Engineer: The target is a rubrerythrin diiron-binding domain-containing protein from Eubacteriales: MDSKLIEKLQTYIKAELGDAALYRELAKMAPNEMQMNLLMDMAADEQSHADDFKIIYKDLTGEVYRPPIPPSNLNMPYTDILRDRVIDETGDFRKYMHDHQEYFADETLREAFFRAGIDENVHAVRLLNFINSPE

The starting nanobody, numbered sequentially along its chain, is: EVQLVESGGGLVQPGGSLRLSCAASGFTLSSYISSWVRQAPGKGLEWIGRIALEGHTHYNPSLKSLVTISRDNSKNTLYLQMNSLRAEDTATYYCATRRRTLRRELAPIYWGQGTTVTVSS

Co-folded model of the target and the binder:
């Protein structure tokens, strides 16, 4: 197994944990219960992606990877944070689907990248809906 | 049809060395997660170590200086090298393996039948 994949998994674990934390904070800022509940579901999704990548990392290296969680940037209005997240989520969708294709021969990598990619796209659609429904 | 067969056990004198083999069939050993475990008479299972997919090994700290795990992919075989054997190393030695999965609660652990090592004068 090459060092590129190991470094990629480390990067992804950190990013997913940061995204989970961010969605939990955004849920506290949500203007209604529907957005709050869906943002908490999205936080759970991001956490499950990190958990999948941690399992693969441990199988490949024999080591547990526990990075510090990146801080959330909450220094702008709620809907501006959502707009930034749409950009990030659509980029992550493209990136994970590329990884899915690249690592298709590895059953667990294929499974983890596919599910993460699908979830990022679902998140982007939800975020657009929240932006266009300000109450 | 995952199968594991241990061999190489027997009687060895204290201070001696022994290499155990675990021949795998029905799957590619290097794509599964494999471990060595032992059970001394009248005692519970004791984990010895495992080998990661990239080949890095991890050991029970109390046994680390005495054991080496290796894998020969061309023979689909896992090895346990034991050195400086003591009477307390008398045990039945097992290899165990499981498929890689993101849902570990759903993957069975496959065990060999074990091979017995007796360390005695």
């Amino acid at each position: 197994m090459d060092s590129k994949l190991i470094e990629k998994l480390q990067t992804y674990i950190k990013a997913e944990l940061g995204d989970a934390a961010l969605y939990r904070e955004l849920a506290k800022m949500a203007p209604n219960e529907m957005q709050m509940n869906l943002l908490m579901d999205m936080a759970a999704d991001e956490q499950s992606h990190a958990d999948d990548f941690k399992i693969i990392y441990k199988d490949l290296t024999g080591e547990v990877y526990r990075p510090p969680i990146p801080p959330s940037n909450l220094n702008m209005p709620y809907t501006d944070i959502l707009r930034d997240r749409v950009i990030d989520e659509t980029g992550d969708f493209r990136k994970y689907m590329h990884d899915h294709q690249e690592y298709f021969a590895d059953e667990t990598l294929r499974e983890a990248f596919f599910r993460a990619g699908i979830d990022e796209n679902v998140h982007a659609v939800r975020l657009l809906n929240f932006i266009n429904s300000p109450e | 049809e995952v199968q594991l067969v241990e061999s190489g056990g027997g009687l060895v004198q204290p201070g001696g060395s022994l290499r155990l083999s675990c021949a795998a069939s029905g799957f590619t050993l290097s794509s599964y997660i494999s471990s060595w475990v032992r059970q001394a008479p009248g005692k519970g299972l004791e984990w010895i170590g495992r080998i990661a997919l990239e080949g890095h090994t991890h050991y029970n700290p109390s046994l680390k200086s005495l054991v080496t795990i290796s894998r020969d992919n061309s023979k689909n075989t896992l090895y346990l090298q034991m050195n400086s054997l003591r009477a307390e190393d008398t045990a039945t030695y097992y290899c165990a393996t499981r498929r890689r999965t993101l849902r570990r609660e759903l993957a069975p652990i496959y065990w060999g039948q074990g091979t017995t090592v007796t360390v005695s004068s």

Analyst: Every structure and outcome here is a computer prediction, not an experimental measurement.

Engineer: What does H to K at position 56, in the binder's CDR2, do?

Analyst: The variant is predicted to bind worse, so the starting design remains the template. H56 only grazes the target's T61, and with lysine there is no reliable pose, which leaves the loss unexplained.

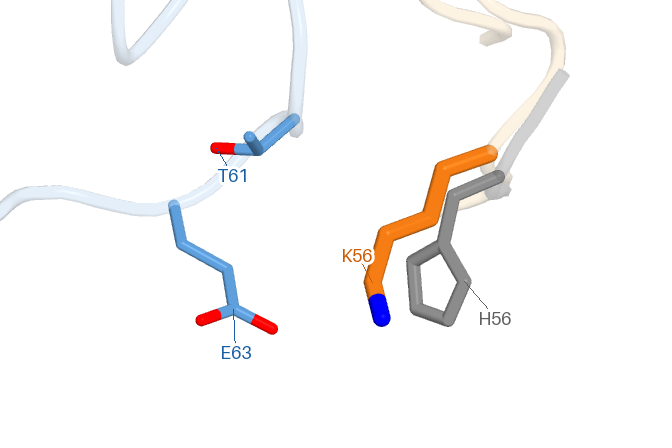
H to K at position 56, overlaid on the earlier pose, with the old side chain gray, the new one orange, and target T61 and E63 blue. Here and below, any dashes link polar atoms that lie close in one sampled model; the text counts only contacts that most of the models share.

Engineer: And E to L at position 54, in the same loop?

Analyst: It outperforms the template in silico and takes its place. Both residues form a backbone hydrogen bond with target L60. Glutamate lies against the target's L60 and T61, while leucine meets I6 and L60, nonpolar neighbours that probably suit it better than they suit a charge.

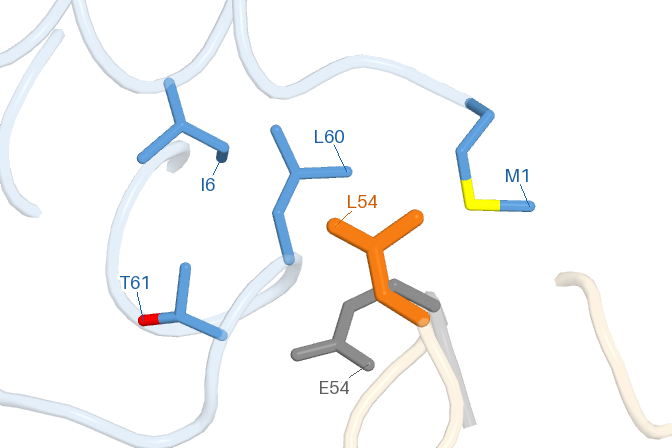
E to L at position 54, with target M1, I6, L60 and T61.

Engineer: What about H to F at position 56?

Analyst: Predicted binding is about the same, and H56 stays. Histidine brushes the target's L60 and T61, whereas phenylalanine rests more fully on T61, to no evident benefit.

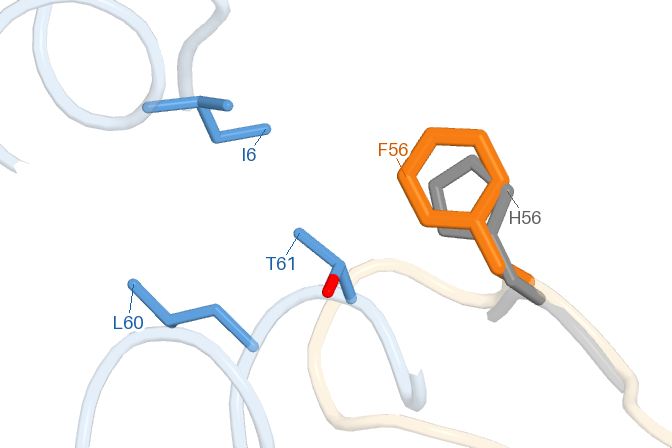
H to F at position 56, with target I6, L60 and T61.

Engineer: The next step pairs I to V at position 33, in CDR1, with R to K at position 99, in CDR3.

Analyst: The pair performs on a par with the template in silico and is not kept. Either residue at 33 contacts target D59. R99 has no lasting partner on the target, and lysine only skims its E107, so these conservative edits change little.

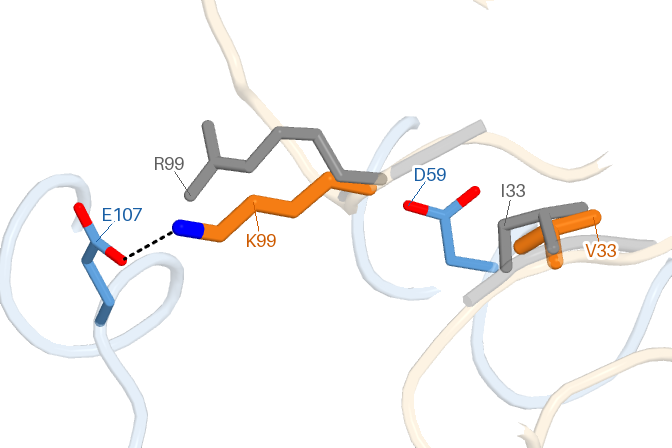
I to V at position 33 and R to K at position 99, with target D59 and E107.

Engineer: How about L to V at position 53 with H to V at position 58, both in CDR2?

Analyst: This is expected to be a stronger binder, and both edits carry forward. Like leucine, V53 sits against target D59 and L60 and forms a backbone hydrogen bond with D59. V58 keeps histidine's contact with target G62 but loses its packing and hydrogen bond with E63. The contacts don't explain the gain, and neither edit can be credited alone.

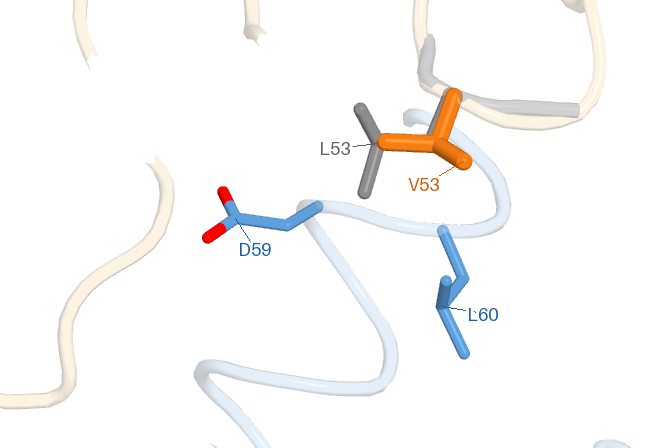
L to V at position 53, with target D59 and L60.

Engineer: What happens with R to P at position 104, in CDR3?

Analyst: It is predicted to bind better and becomes the template. Arginine puts a positive charge near the target's K58, whereas proline rests on target I55. Relief of that repulsion plausibly helps, and proline may also stiffen the loop. Elsewhere, binder L102 loses touch with I55, and binder L54 trades target D2 for M1.

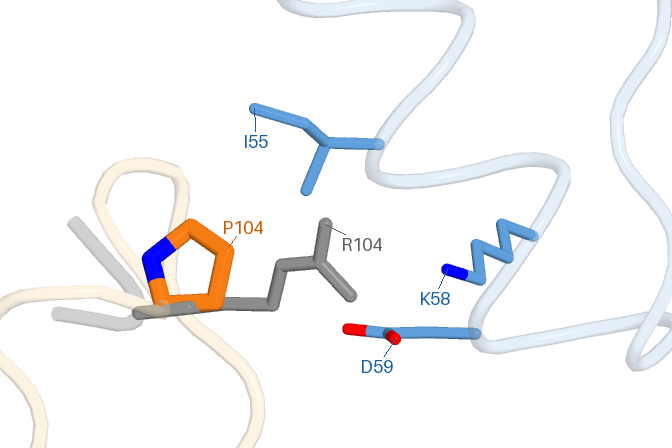
R to P at position 104, with target I55, K58 and D59.

Engineer: And L to W at position 54, together with V to L at position 58?

Analyst: That design underperforms by a wide margin in silico, so the template stands. Tryptophan retains leucine's contacts with target M1, I6 and L60 and adds D2, L5 and T61, while position 58 loses its hold on target G62. Binder R50 gains a hydrogen bond to the G62 backbone, and binder R100 reaches L60. Despite the added contacts, the larger residues may fit poorly, though their effects can't be separated.

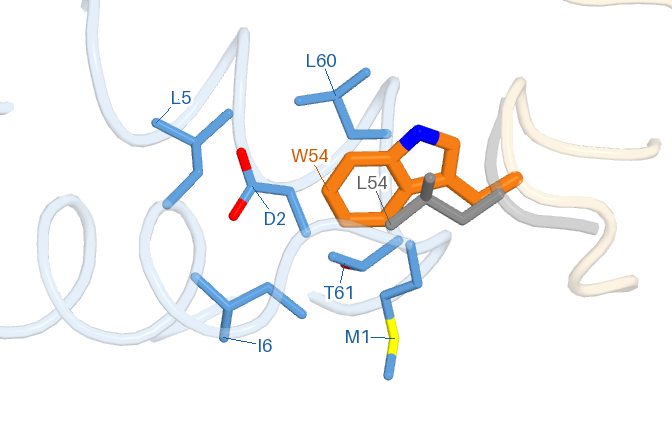
L to W at position 54, with target M1, D2, L5, I6, L60 and T61.

Engineer: What does A to D at position 52, in CDR2, give?

Analyst: A much weaker binder is expected, and A52 stays. Alanine's methyl group lies against target T61, while the aspartate variant cannot be placed with confidence. A larger, charged group probably fits badly so close to the target's backbone and its acidic D59.

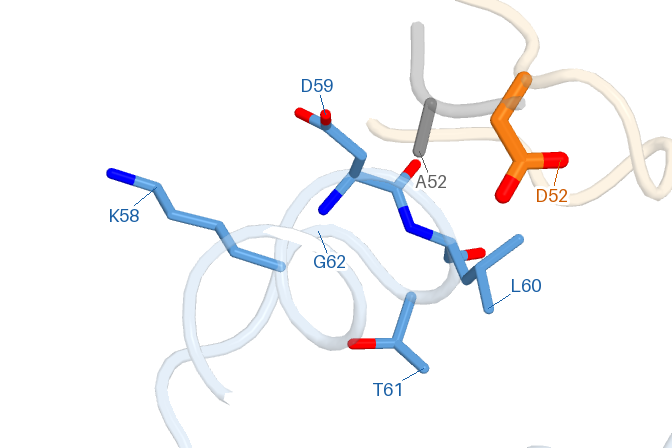
A to D at position 52, with target K58, D59, L60, T61 and G62.

Engineer: How does L to I at position 102, in CDR3, fare?

Analyst: It is predicted to bind worse and is dropped. Leucine spans the target's helical residues D52, I56, T108, E111 and A112, but isoleucine misses T108 and A112. The two are equally large, so shape is the likely cause: isoleucine branches closer to the backbone.

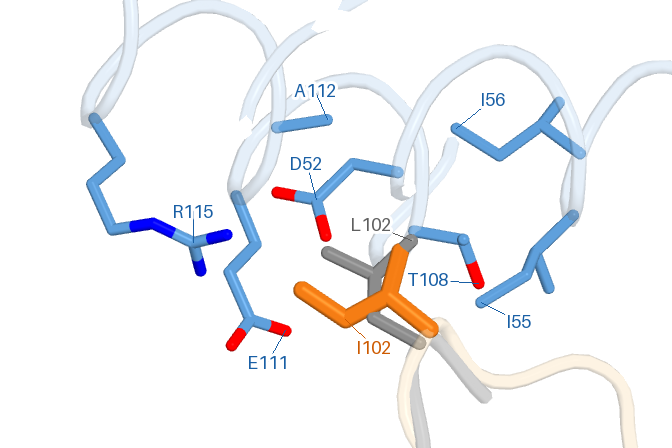
L to I at position 102, with target D52, I56, T108, E111 and A112.

Engineer: What about L to Y at position 54 with H to K at position 56?

Analyst: Together they outperform the template in silico, and both are kept. Tyrosine preserves the packing on target M1, I6 and L60 and the backbone bond to L60, and adds a hydrogen bond to the D2 backbone. Where histidine touches target T61, lysine lies on G62 and forms a salt bridge with E63. Either edit could contribute. Lysine alone underperforms in the starting design, so its effect may depend on its neighbours.

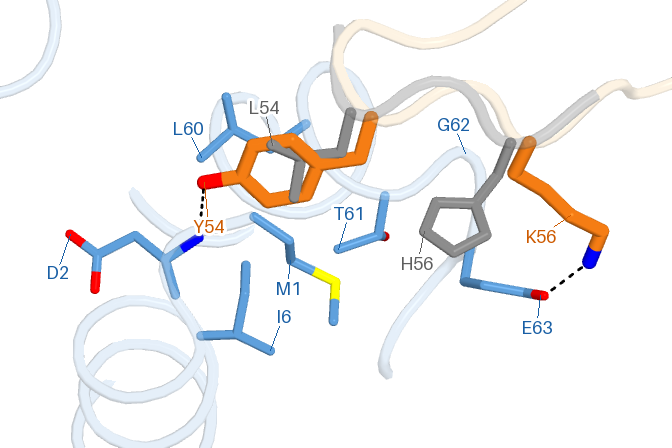
L to Y at position 54 and H to K at position 56, with target M1, D2, I6, L60, T61, G62 and E63.

Engineer: And R to E at position 98, in CDR3?

Analyst: Predicted binding is far worse, so R98 remains. Arginine forms a salt bridge with target D59, and with glutamate no dependable pose emerges. Reversing the charge presumably turns attraction into repulsion.

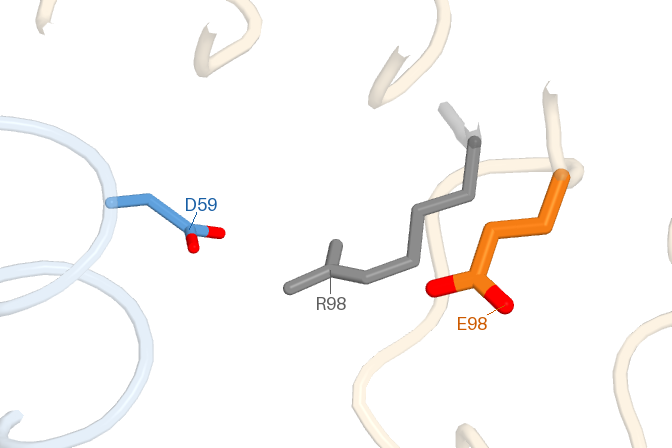
R to E at position 98, with target D59.

Engineer: What comes of V to Y at position 58?

Analyst: It is expected to be a weaker binder, and the template keeps valine. V58 now only brushes target G62, while tyrosine presses against it and hydrogen bonds to its backbone. Those contacts don't account for the decline.

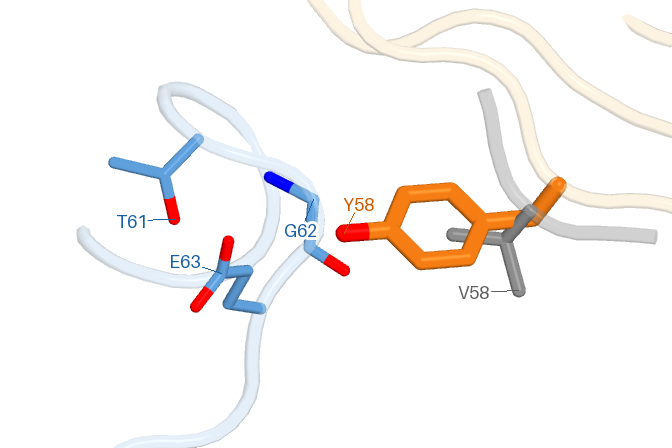
V to Y at position 58, with target T61, G62 and E63.

Engineer: This step combines K to Y at position 56 with V to L at position 58.

Analyst: The combination underperforms heavily in silico and is set aside. Position 56 gives up target G62 and the E63 salt bridge for M1 and L60, and L58 only grazes target T61 and G62. Binder R50 moves away from target K58 and hydrogen bonds to the D59 backbone, while binder Y54 bonds to target D106. However, the binder's A52 loses T61, and its V53 loses the backbone bond to D59. This suggests that CDR2 shifts out of its seat, through either edit or both.

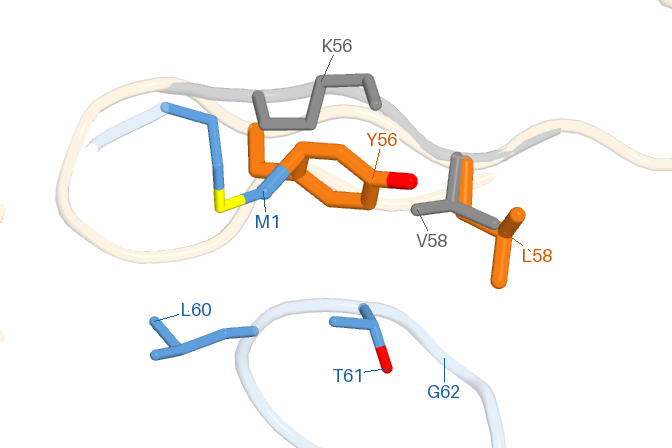
K to Y at position 56 and V to L at position 58, with the old binder overlaid on the new pose beside target M1, L60, T61 and G62.

Engineer: How about Y to L at position 54 with R to Y at position 100, in CDR3?

Analyst: This variant is predicted to bind much worse, and neither edit is kept. Leucine touches target D2 but lacks tyrosine's hydrogen bond to it and the contact with M1. Y100 replaces arginine's salt bridge to target D106 with a hydrogen bond, lies against D59, L60, D106 and T108, and makes a backbone hydrogen bond with T108. Binder T101 also gains a backbone bond to D59. The lost interactions at either position could outweigh these additions.

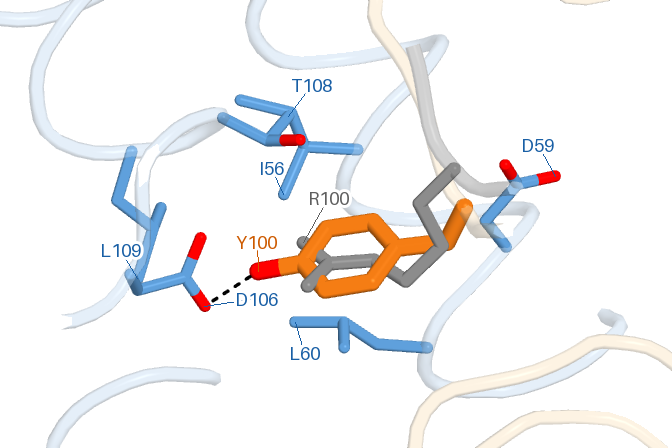
R to Y at position 100, with target I56, D59, L60, D106, T108 and L109.

Engineer: And R to Y at position 100 by itself?

Analyst: It too is expected to be a far weaker binder, so R100 stays. Tyrosine contacts the target's I56, D59, L60, D106 and T108 and hydrogen bonds to D106, and binder T101 again bonds to D59. This edit alone is enough for a large loss, probably because broader packing cannot replace the charge pairing with D106.

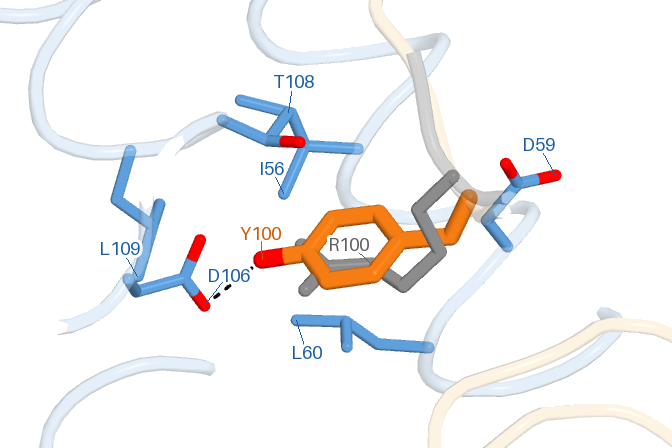
R to Y at position 100, beside target I56, D59, L60, D106, T108 and L109.

Engineer: What does V to F at position 53 do?

Analyst: It underperforms sharply in silico, leaving the template unchanged. Valine fits against target D59 and L60 and bonds to D59 backbone to backbone, while phenylalanine yields no trustworthy pose. Since leucine also makes those contacts, the rigid ring may be too bulky.

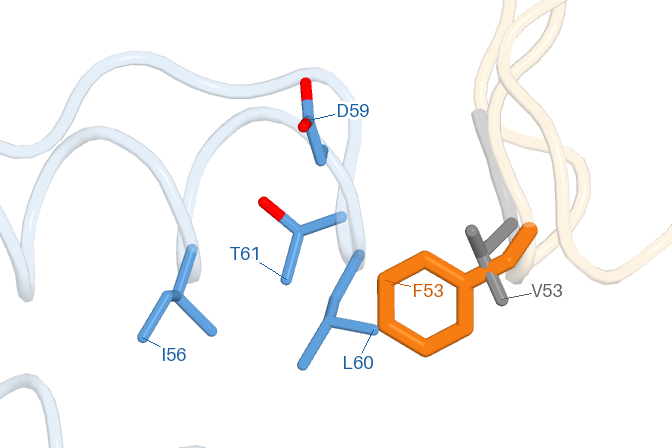
V to F at position 53, overlaid on the earlier pose, with target I56, D59, L60 and T61.

Engineer: And K to Y at position 56 with L to D at position 102?

Analyst: The pair is predicted to bind far worse and is not adopted. In the template, K56 pairs with target E63, and L102 lies among the target's D52, I56, T108, E111 and A112. The variant has no reliable pose. Aspartate would plausibly be repelled by D52 and E111, but tyrosine cannot form the salt bridge, so both edits may matter.

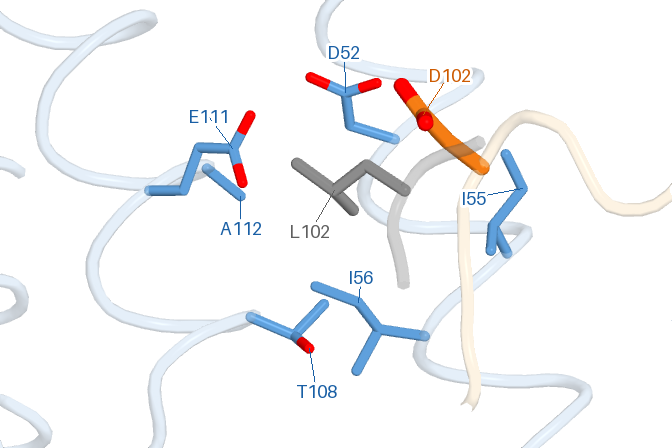
L to D at position 102, overlaid on the earlier pose, with target D52, I55, I56, T108, E111 and A112.

Engineer: Which design ranks highest overall?

Analyst: The one carrying V53, Y54, K56, V58 and P104. It is predicted to bind far better than the start, with a confidently modelled interface: EVQLVESGGGLVQPGGSLRLSCAASGFTLSSYISSWVRQAPGKGLEWIGRIAVYGKTVYNPSLKSLVTISRDNSKNTLYLQMNSLRAEDTATYYCATRRRTLRPELAPIYWGQGTTVTVSS

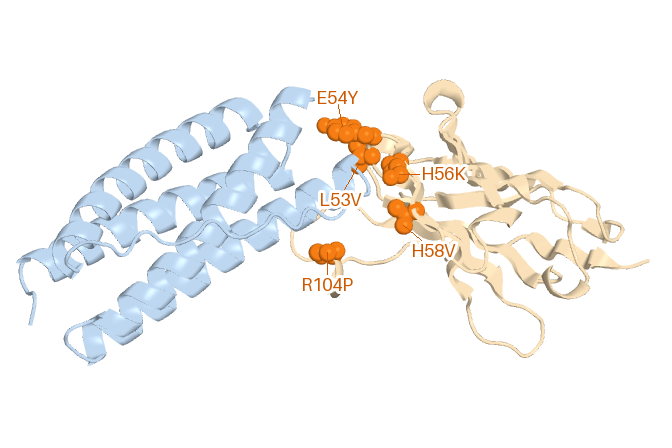
The whole final complex, with the target pale blue, the binder pale orange, and side chains that differ from the start as orange spheres.

Engineer: So what does this target want from a binder?

Analyst: The predictions favor positive charges facing its acidic residues: binder R98 at target D59, R100 at D106 and, alongside Y54, K56 at E63. They also favor a CDR2 that bonds to the backbone of target D59 and L60, with a small alanine at 52 and a compact aliphatic residue at 53. Leucine or tyrosine at 54 covers the target's nonpolar patch around I6 and L60. In CDR3, leucine suits 102 better than isoleucine, and proline suits 104 better than a positive charge near target K58.

They disfavor acidic residues at binder positions 52 and 98, and possibly 102, as well as phenylalanine at 53 and tyrosine at 58 or 100. Tryptophan at 54, tyrosine at 56 and leucine at 58 are suspect, though each appears only in paired edits. Across these predictions, matching charge and shape is a better guide than adding contacts.